The target is a reverse transcriptase/retrotransposon-derived protein with an RNase H-like domain, from Austropuccinia psidii MF-1.

Target sequence, possibly one domain of the protein: MTEERVKAYEELEDSLTNAPFLLIPDSKVPFKLYIDACGEGLGAELHQTQIINDKSVEGPICFISRQIKPTEARYGESQVEFLCLVWSLEKLHYYLDGTVFDLITN

Starting nanobody, numbered sequentially along its chain: QVQLQESGGGLVQAGGSLRLSCAASGTISSATSMGWYRQAPGKEREFVATIYDERITDYADSVKGRFTISRDNAKNTVYLQMNSLKPEDTAVYYCAVLDLDGDGDDYWGQGTQVTVSS

A model of the two together, with the target as the first chain:
Amino acid sequence: MTEERVKAYEELEDSLTNAPFLLIPDSKVPFKLYIDACGEGLGAELHQTQIINDKSVEGPICFISRQIKPTEARYGESQVEFLCLVWSLEKLHYYLDGTVFDLITN
Amino acid sequence: QVQLQESGGGLVQAGGSLRLSCAASGTISSATSMGWYRQAPGKEREFVATIYDERITDYADSVKGRFTISRDNAKNTVYLQMNSLKPEDTAVYYCAVLDLDGDGDDYWGQGTQVTVSS
């Protein structure tokens, strides 16, 4: 096995063993809300940056999505972005209500 | 069932101001936003302003800085303060309650005429 092959296997093994998984939410840590909307659907990811093993780690708490309904397909780009934001706030109010959080859009 | 009643439209000179009101009757789900749309003769209905939870707002570029949307949850009423009006703001203005979840109903008012003379 050449050094290049060993390195490639190690990188693949690291990627598979370090695949992201959901964080357990910490109510004392601010949330980050990522939203993304397109003509076919709405999506949001709720994240936190936590200290794990003395390292700062950002990861997902949950993912939400829904399809755009036919009446929404005619919305302009800004209207669909607003819809995505307020829909995600409504769906995630358990985490976000009464908190300060960062909003990240594309 | 939600019913929407607009008021406050009328004739005003360019540079003037109007305040539109929309009173909602019936039960409004928390999973909704309220807003204003307008339709000029021969044109499609266009977005003007929207508000969620009394605080989160969005505006069409054409009205930013001139129009302000607000909501009074105690009266179940949404307002549109229109300042520095231009002839191109002439339209029928519609109040709307729009579903956020994707499985509910949208509701529309009958509209109120705003005419801005030059």

All structures and changes in binding described here come from a prediction model, not from laboratory measurement.

## Tryptophan at 100

What happens when L100W enlarges a side chain in the binder's CDR3? Predicted affinity falls sharply from that of the starting design, our first reference. Leu100 rests against the target's Val86, and its backbone hydrogen-bonds to the target's Arg66. The model cannot place the mutant reliably, so its contacts are unknown, but tryptophan may be too bulky here.

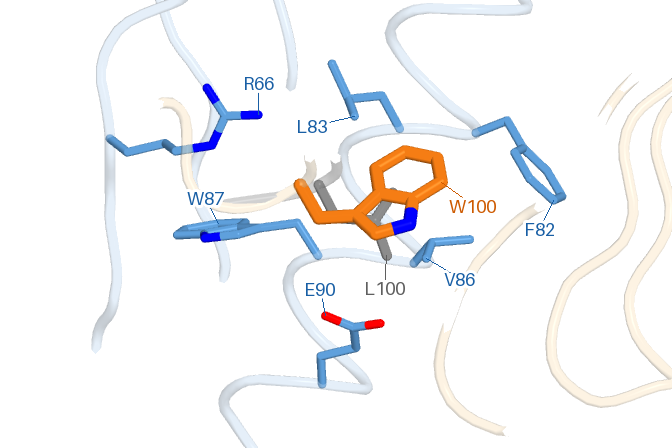
L100W near the target's Arg66, Val86 and Trp87, with the old side chain gray, the new one orange and target residues blue. Throughout, dashed lines are the polar contacts of just the one model drawn; a bond that most other predictions lack is treated as absent in the text.

## Positions 30 and 52

How does the binder fare with S30A in CDR1 and Y52R in CDR2? Predicted binding is much weaker. Ser30 and Tyr52 both hydrogen-bond to the target's Glu90, and the tyrosine also lies against the target's Val86 and Leu89. Alanine has no hydroxyl and arginine no aromatic ring, so either could be responsible for a mutant that finds no convincing fit.

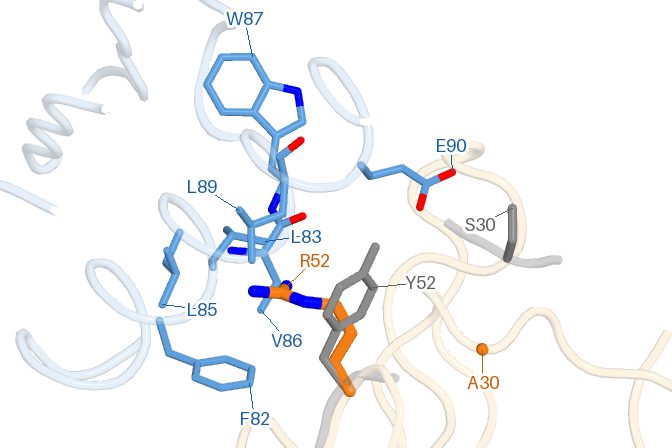
S30A and Y52R laid onto the reference pose near the target's Val86, Leu89 and Glu90.

## An edit in each loop

What if A31K, T57L and D106W are combined? By the model, this mutant is far less likely to bind. In the reference, Ala31 touches the target's Glu90, Thr57 grazes its Phe82, and Asp106 forms a salt bridge with its Lys69. Tryptophan cannot supply that charge pairing, but with three edits and an uncertain binding mode, the cause remains open.

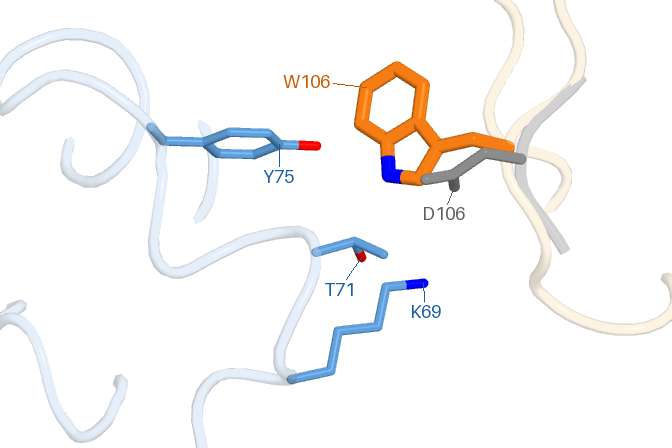
D106W laid onto the reference pose beside the target's Lys69, Thr71 and Tyr75.

## Lysine at 31

What does A31K do alone? Predicted affinity falls, though less steeply than with the triple edit. A lysine beside the target's Glu90 might seem to offer a salt bridge, yet no dependable complex emerges. The spot that alanine fills may have little room for a long side chain.

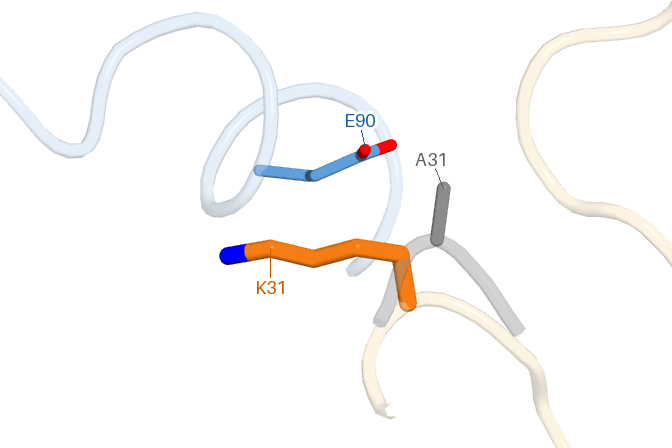
A31K beside the target's Glu90.

## Positions 31 and 101

How does the model respond to A31H with D101E? It predicts much weaker binding and leaves the binder's placement unclear. Asp101, in CDR3, forms a salt bridge with the target's Lys91 and a backbone hydrogen bond with its Arg66. Glutamate keeps the charge but holds it farther out, while histidine adds bulk where Ala31 meets Glu90. Either could disturb the fit.

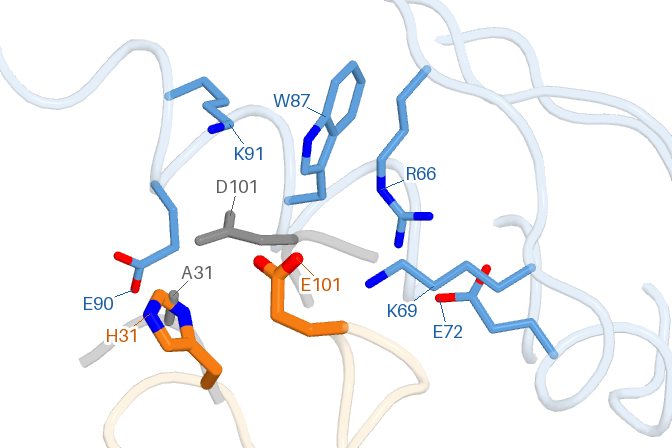
A31H and D101E near the target's Arg66, Glu90 and Lys91.

## Neighbours in CDR2

What follows from I56W together with T57I? Predicted affinity rises, and this mutant becomes the reference. Ile56 reaches only the target's Phe82, whereas Trp56 spreads across its Phe82, Leu85, Leu89 and Phe101. Ile57 just brushes Phe82, as threonine did. Covering that hydrophobic patch with a broad ring is the likely benefit, although neither edit is tested alone.

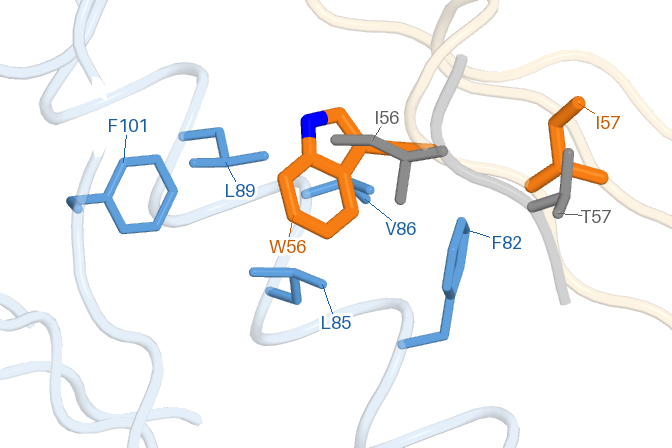
I56W and T57I with the target's Phe82, Leu85, Leu89 and Phe101.

## Asparagine at 106

What is the effect of D106N, which keeps the side chain's shape and removes its charge? The binder is far less likely to bind, by the model, and has no well-defined pose. Asparagine can hydrogen-bond but cannot reproduce the salt bridge to the target's Lys69. So small a change suggests that the negative charge itself matters.

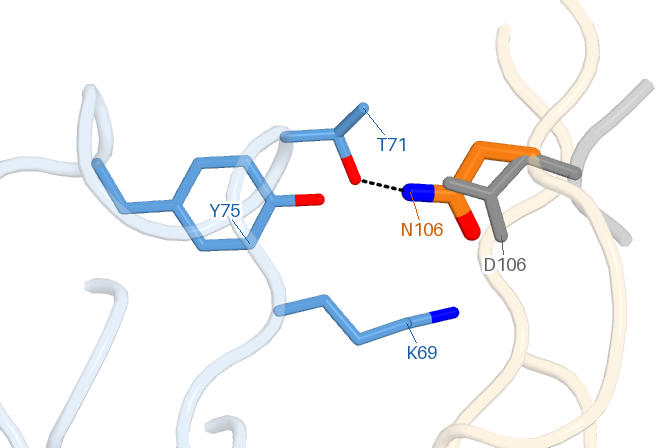
D106N near the target's Lys69, Thr71 and Tyr75.

## Leucine at 52

How does leucine compare with tyrosine in Y52L? Predicted binding is much weaker, with no trustworthy arrangement of the partners. Leucine suits hydrophobic neighbours such as the target's Val86 and Leu89, but it is shorter and cannot hydrogen-bond to Glu90. Hydrophobicity alone seems insufficient here.

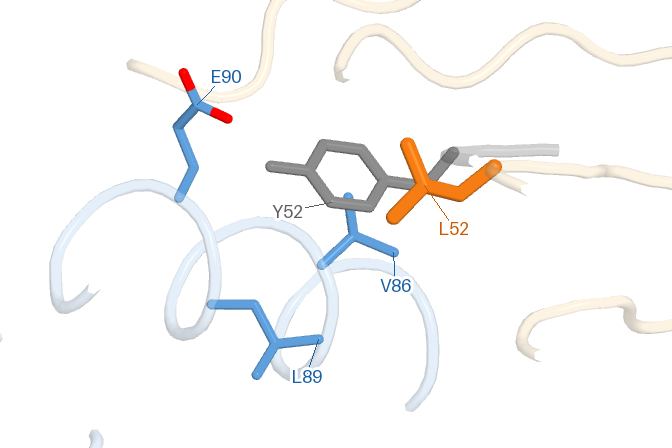
Y52L facing the target's Val86, Leu89 and Glu90.

## Arginine at 52

And what of Y52R by itself? Predicted affinity drops steeply, and the model settles on no clear complex. Arginine could in principle pair with the target's Glu90, but its flexible, charged side chain is probably a poor cover for Val86 and Leu89. Tyrosine serves both the polar and the hydrophobic parts of this surface.

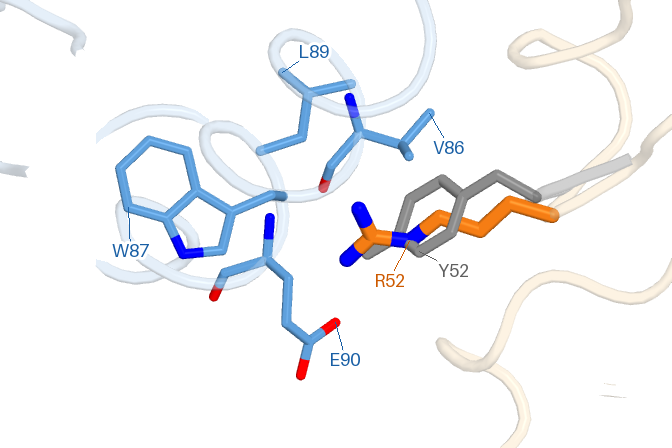
Y52R laid onto the reference pose near the target's Val86, Leu89 and Glu90.

## Histidine at 30

What does S30H bring to CDR1? Predicted binding is stronger, so the mutant takes over as the reference. By now Ser30 only skims the target's Glu90, and His30 has no lasting contact with the target. Over in CDR3, the backbone of Gly104 gains a hydrogen bond to the target's Lys69, while Asp99 comes close to the like-charged Glu72. Any benefit appears indirect, and the contacts at 30 do not explain it.

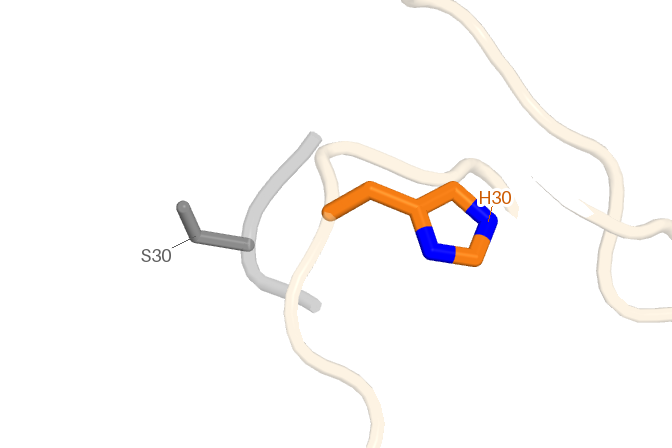
S30H with the previous binder laid onto the new pose and no target residue near enough to be drawn.

## Positions 57, 100 and 106

Where do I57L, L100Y and D106Q lead? Predicted affinity falls a long way, and the binder shifts on the target. Leu57 still only grazes Phe82. Tyr100 lies against the target's Tyr75, Phe82, Leu83 and Val86 and hydrogen-bonds to the backbone of Gln79, but the bond to Arg66 is gone. Gln106 bonds to Gln79 in place of the salt bridge with Lys69.

Elsewhere, the binder's Ala31 moves from Glu90 to Val86, Phe47 leaves Gln79, and Tyr52 leaves Leu89. Its Ser33 and Asp58 find the target's Phe82 and Ser78, respectively, but the new contacts apparently cannot make up for the old.

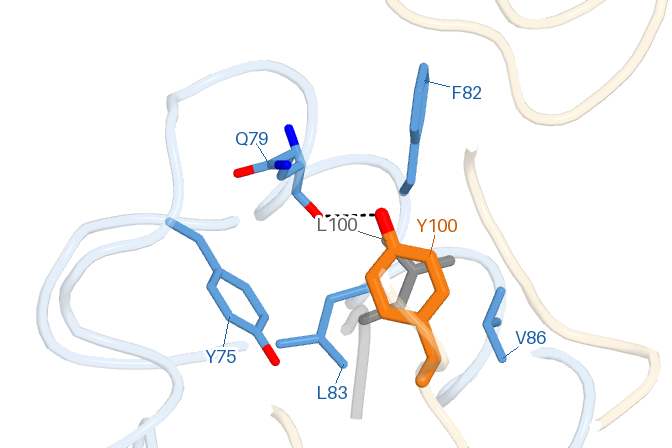
L100Y near the target's Tyr75, Gln79, Phe82, Leu83 and Val86, with the previous binder laid onto the new pose.

## Isoleucine at 100

Does moving a side-chain branch with L100I matter? Predicted affinity is essentially unchanged, and the reference keeps leucine. Ile100 retains the backbone bond to the target's Arg66 and touches Leu83 and Trp87 as well as Val86. The binder's His30 also gains a hydrogen bond to Glu90, and Asp99 moves away from Glu72. A richer set of contacts need not mean stronger predicted binding.

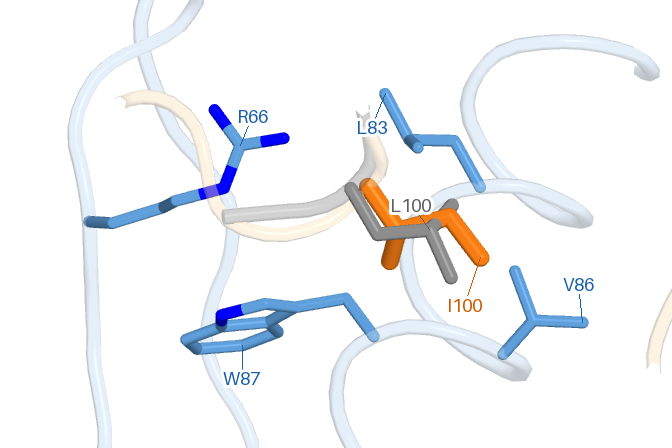
L100I among the target's Arg66, Leu83, Val86 and Trp87.

## Positions 50 and 106

What comes of pairing T50S with D106P? By the model, binding becomes much less likely, and the pose is unresolved. Serine lacks a methyl group of Thr50, the CDR2 residue that rests on the target's Phe82. Proline removes the charge facing Lys69 and constrains the backbone. The result echoes D106N, though T50S may contribute.

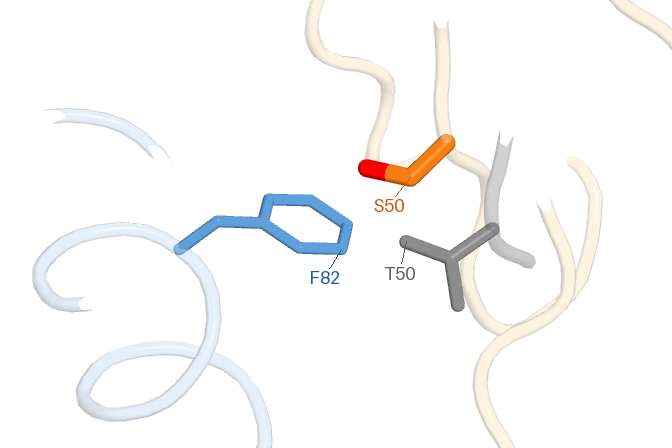
T50S beside the target's Phe82.

## Positions 52 and 99

How does Y52L behave alongside D99L? Predicted binding is far weaker, without a credible pose. Replacing Asp99 removes a negative charge near the target's Glu72, but also a salt bridge with its Lys69. Since Y52L alone already carries a large penalty, this mutant says little about position 99.

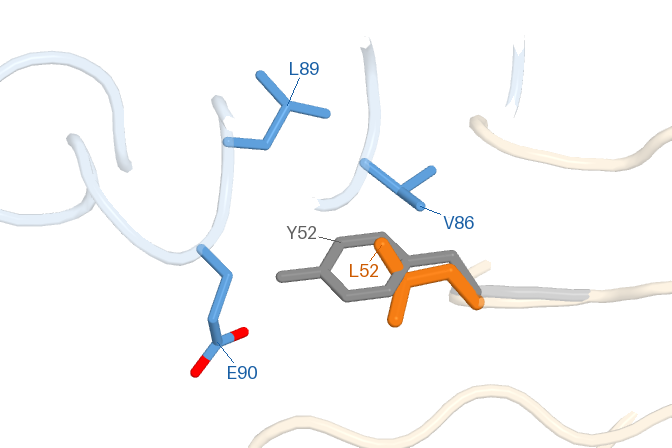
Y52L laid onto the reference pose by the target's Val86, Leu89 and Glu90.

## Arginine at 52 with histidine at 30

Does Y52R act differently now that the binder carries His30? No, predicted affinity again falls sharply and the complex is uncertain. The likely reason is the same: arginine cannot match tyrosine's fit against the target's Val86, Leu89 and Glu90.

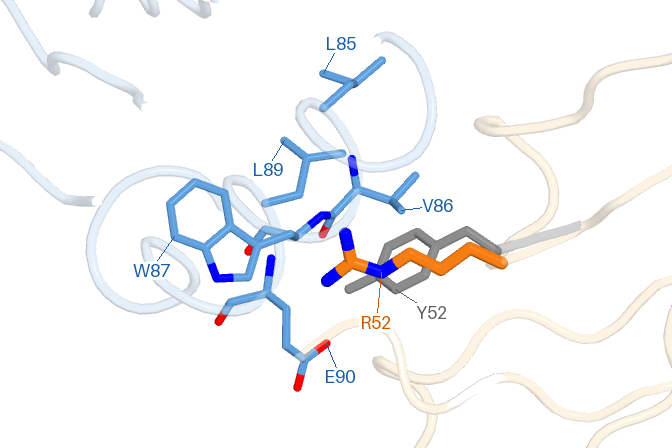
Y52R laid onto the reference pose near the target's Leu85, Val86, Leu89 and Glu90.

## Positions 53, 58 and 100

What happens when D53S and D58N in CDR2 accompany L100I? The mutant is more likely to bind, by the model, and becomes the reference. Neither aspartate nor serine at 53 holds a contact with the target. Asn58 stays against the target's Phe82 and adds a hydrogen bond to the backbone of Ser78. Ile100 again reaches Leu83, Val86 and Trp87, while the binder's Thr50 loses touch with Phe82.

Because L100I alone makes little difference, the CDR2 edits probably contribute, perhaps through the new bond or the reduced negative charge. Their shares cannot be separated.

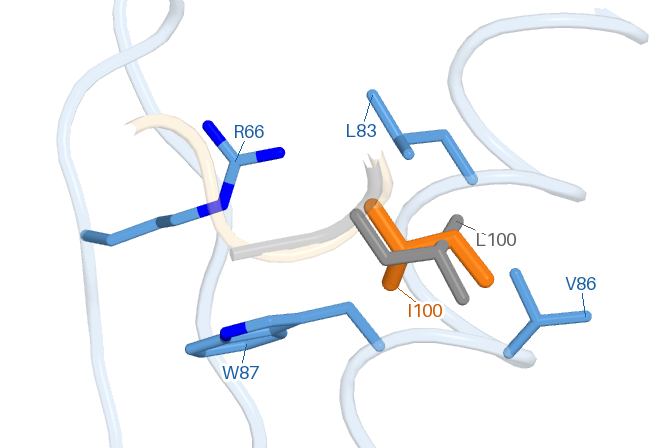
L100I, one of the combined edits, with the target's Arg66, Leu83, Val86 and Trp87.

## Positions 52, 57 and 104

How do Y52V, I57L and G104N work together? Predicted binding is much weaker. Val52 touches the target's Phe82 and Val86 but gives up tyrosine's hold on Leu89 and Glu90. Leu57 remains marginal, and Asn104 preserves the backbone bond to Lys69. The binder's Thr50 regains Phe82 and Trp56 adds Val86, seemingly without compensating. Losing tyrosine is the likeliest cause, given the other mutants at 52.

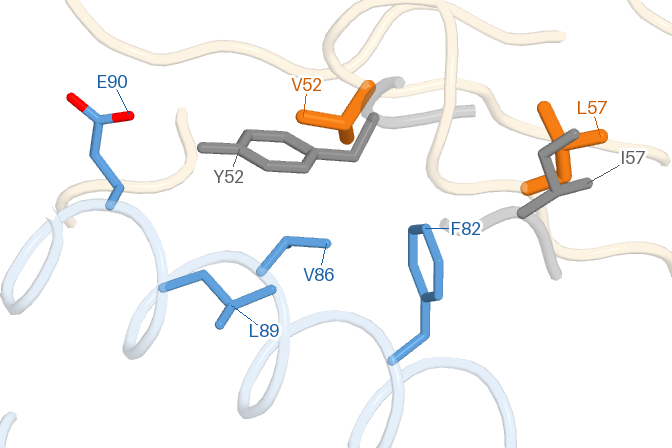
Y52V and I57L near the target's Phe82, Val86, Leu89 and Glu90.

## Positions 52 and 106

What if Y52R is joined by D106Y, which puts a tyrosine in CDR3? Predicted affinity falls heavily, and the model offers no reliable pose. The binder loses both the ring that spans the target's Val86, Leu89 and Glu90 and an acid that pairs with Lys69. Earlier single edits suggest that either loss could suffice.

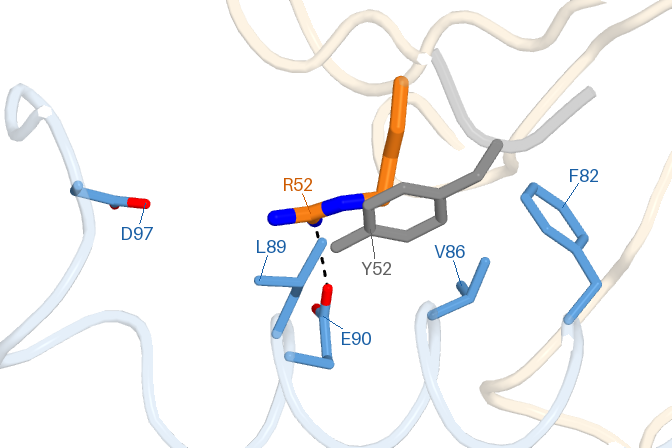
Y52R near the target's Phe82, Val86, Leu89 and Glu90.

## Arginine at 100

What does a positive charge do in I100R? The mutant is much less likely to bind, by the model, and its position on the target is doubtful. Ile100 nestles against the target's Leu83, Val86 and Trp87, next to Arg66. Arginine would bring length and charge to a hydrophobic site beside another positive residue. Together with L100W, this suggests a preference for compact, nonpolar side chains.

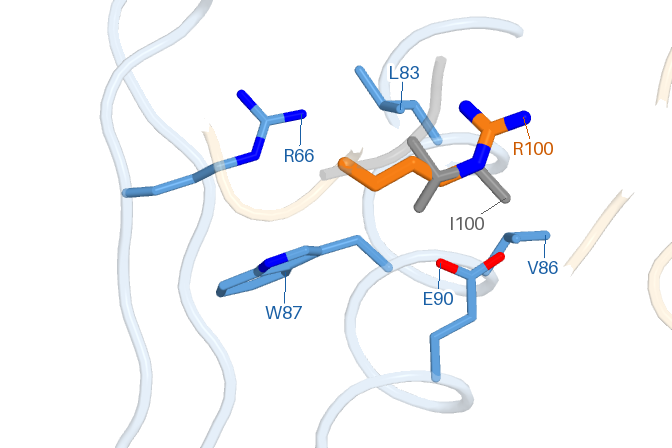
I100R near the target's Arg66, Leu83, Val86 and Trp87.

## What the target asks of a binder

The best design carries S30H, D53S, I56W, T57I, D58N and L100I. Its predicted binding is far stronger than the starting nanobody's, and its interface is modelled with confidence.

Final sequence: QVQLQESGGGLVQAGGSLRLSCAASGTISHATSMGWYRQAPGKEREFVATIYSERWINYADSVKGRFTISRDNAKNTVYLQMNSLKPEDTAVYYCAVLDIDGDGDDYWGQGTQVTVSS

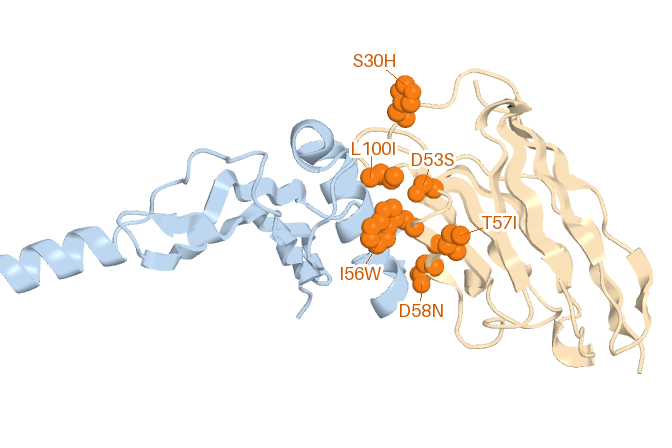
The final complex, with the target pale blue, the binder pale orange and the side chains changed from the start as orange spheres.

The predictions favor covering the target's hydrophobic helical surface with well-matched side chains. Binder position 56 suits a broad aromatic, with tryptophan reaching Phe82, Leu85, Leu89 and Phe101. Position 52 calls for tyrosine, which lies on Val86 and Leu89 while hydrogen-bonding to Glu90. Position 100 suits leucine or isoleucine against Val86, and a small alanine at 31 fits beside Glu90.

Polar contacts surround this core. The target's Lys69 pairs with the binder's Asp99 and Asp106 and bonds to the backbone of Gly104, with the clearest evidence for keeping the charge at 106. Arg66 bonds to the binder's backbone at 100 and 101. The binder's Asn58 bonds to the backbone of Ser78, and its framework residues Tyr37 and Phe47 meet Gln79.

The predictions argue against replacing Tyr52 with arginine or a smaller aliphatic residue, neutralizing Asp106, putting tryptophan or arginine at 100, and placing lysine at 31. A nearby opposite charge is not reason enough for an edit, and the model favors added contacts only in designs that keep Tyr52 and Asp106.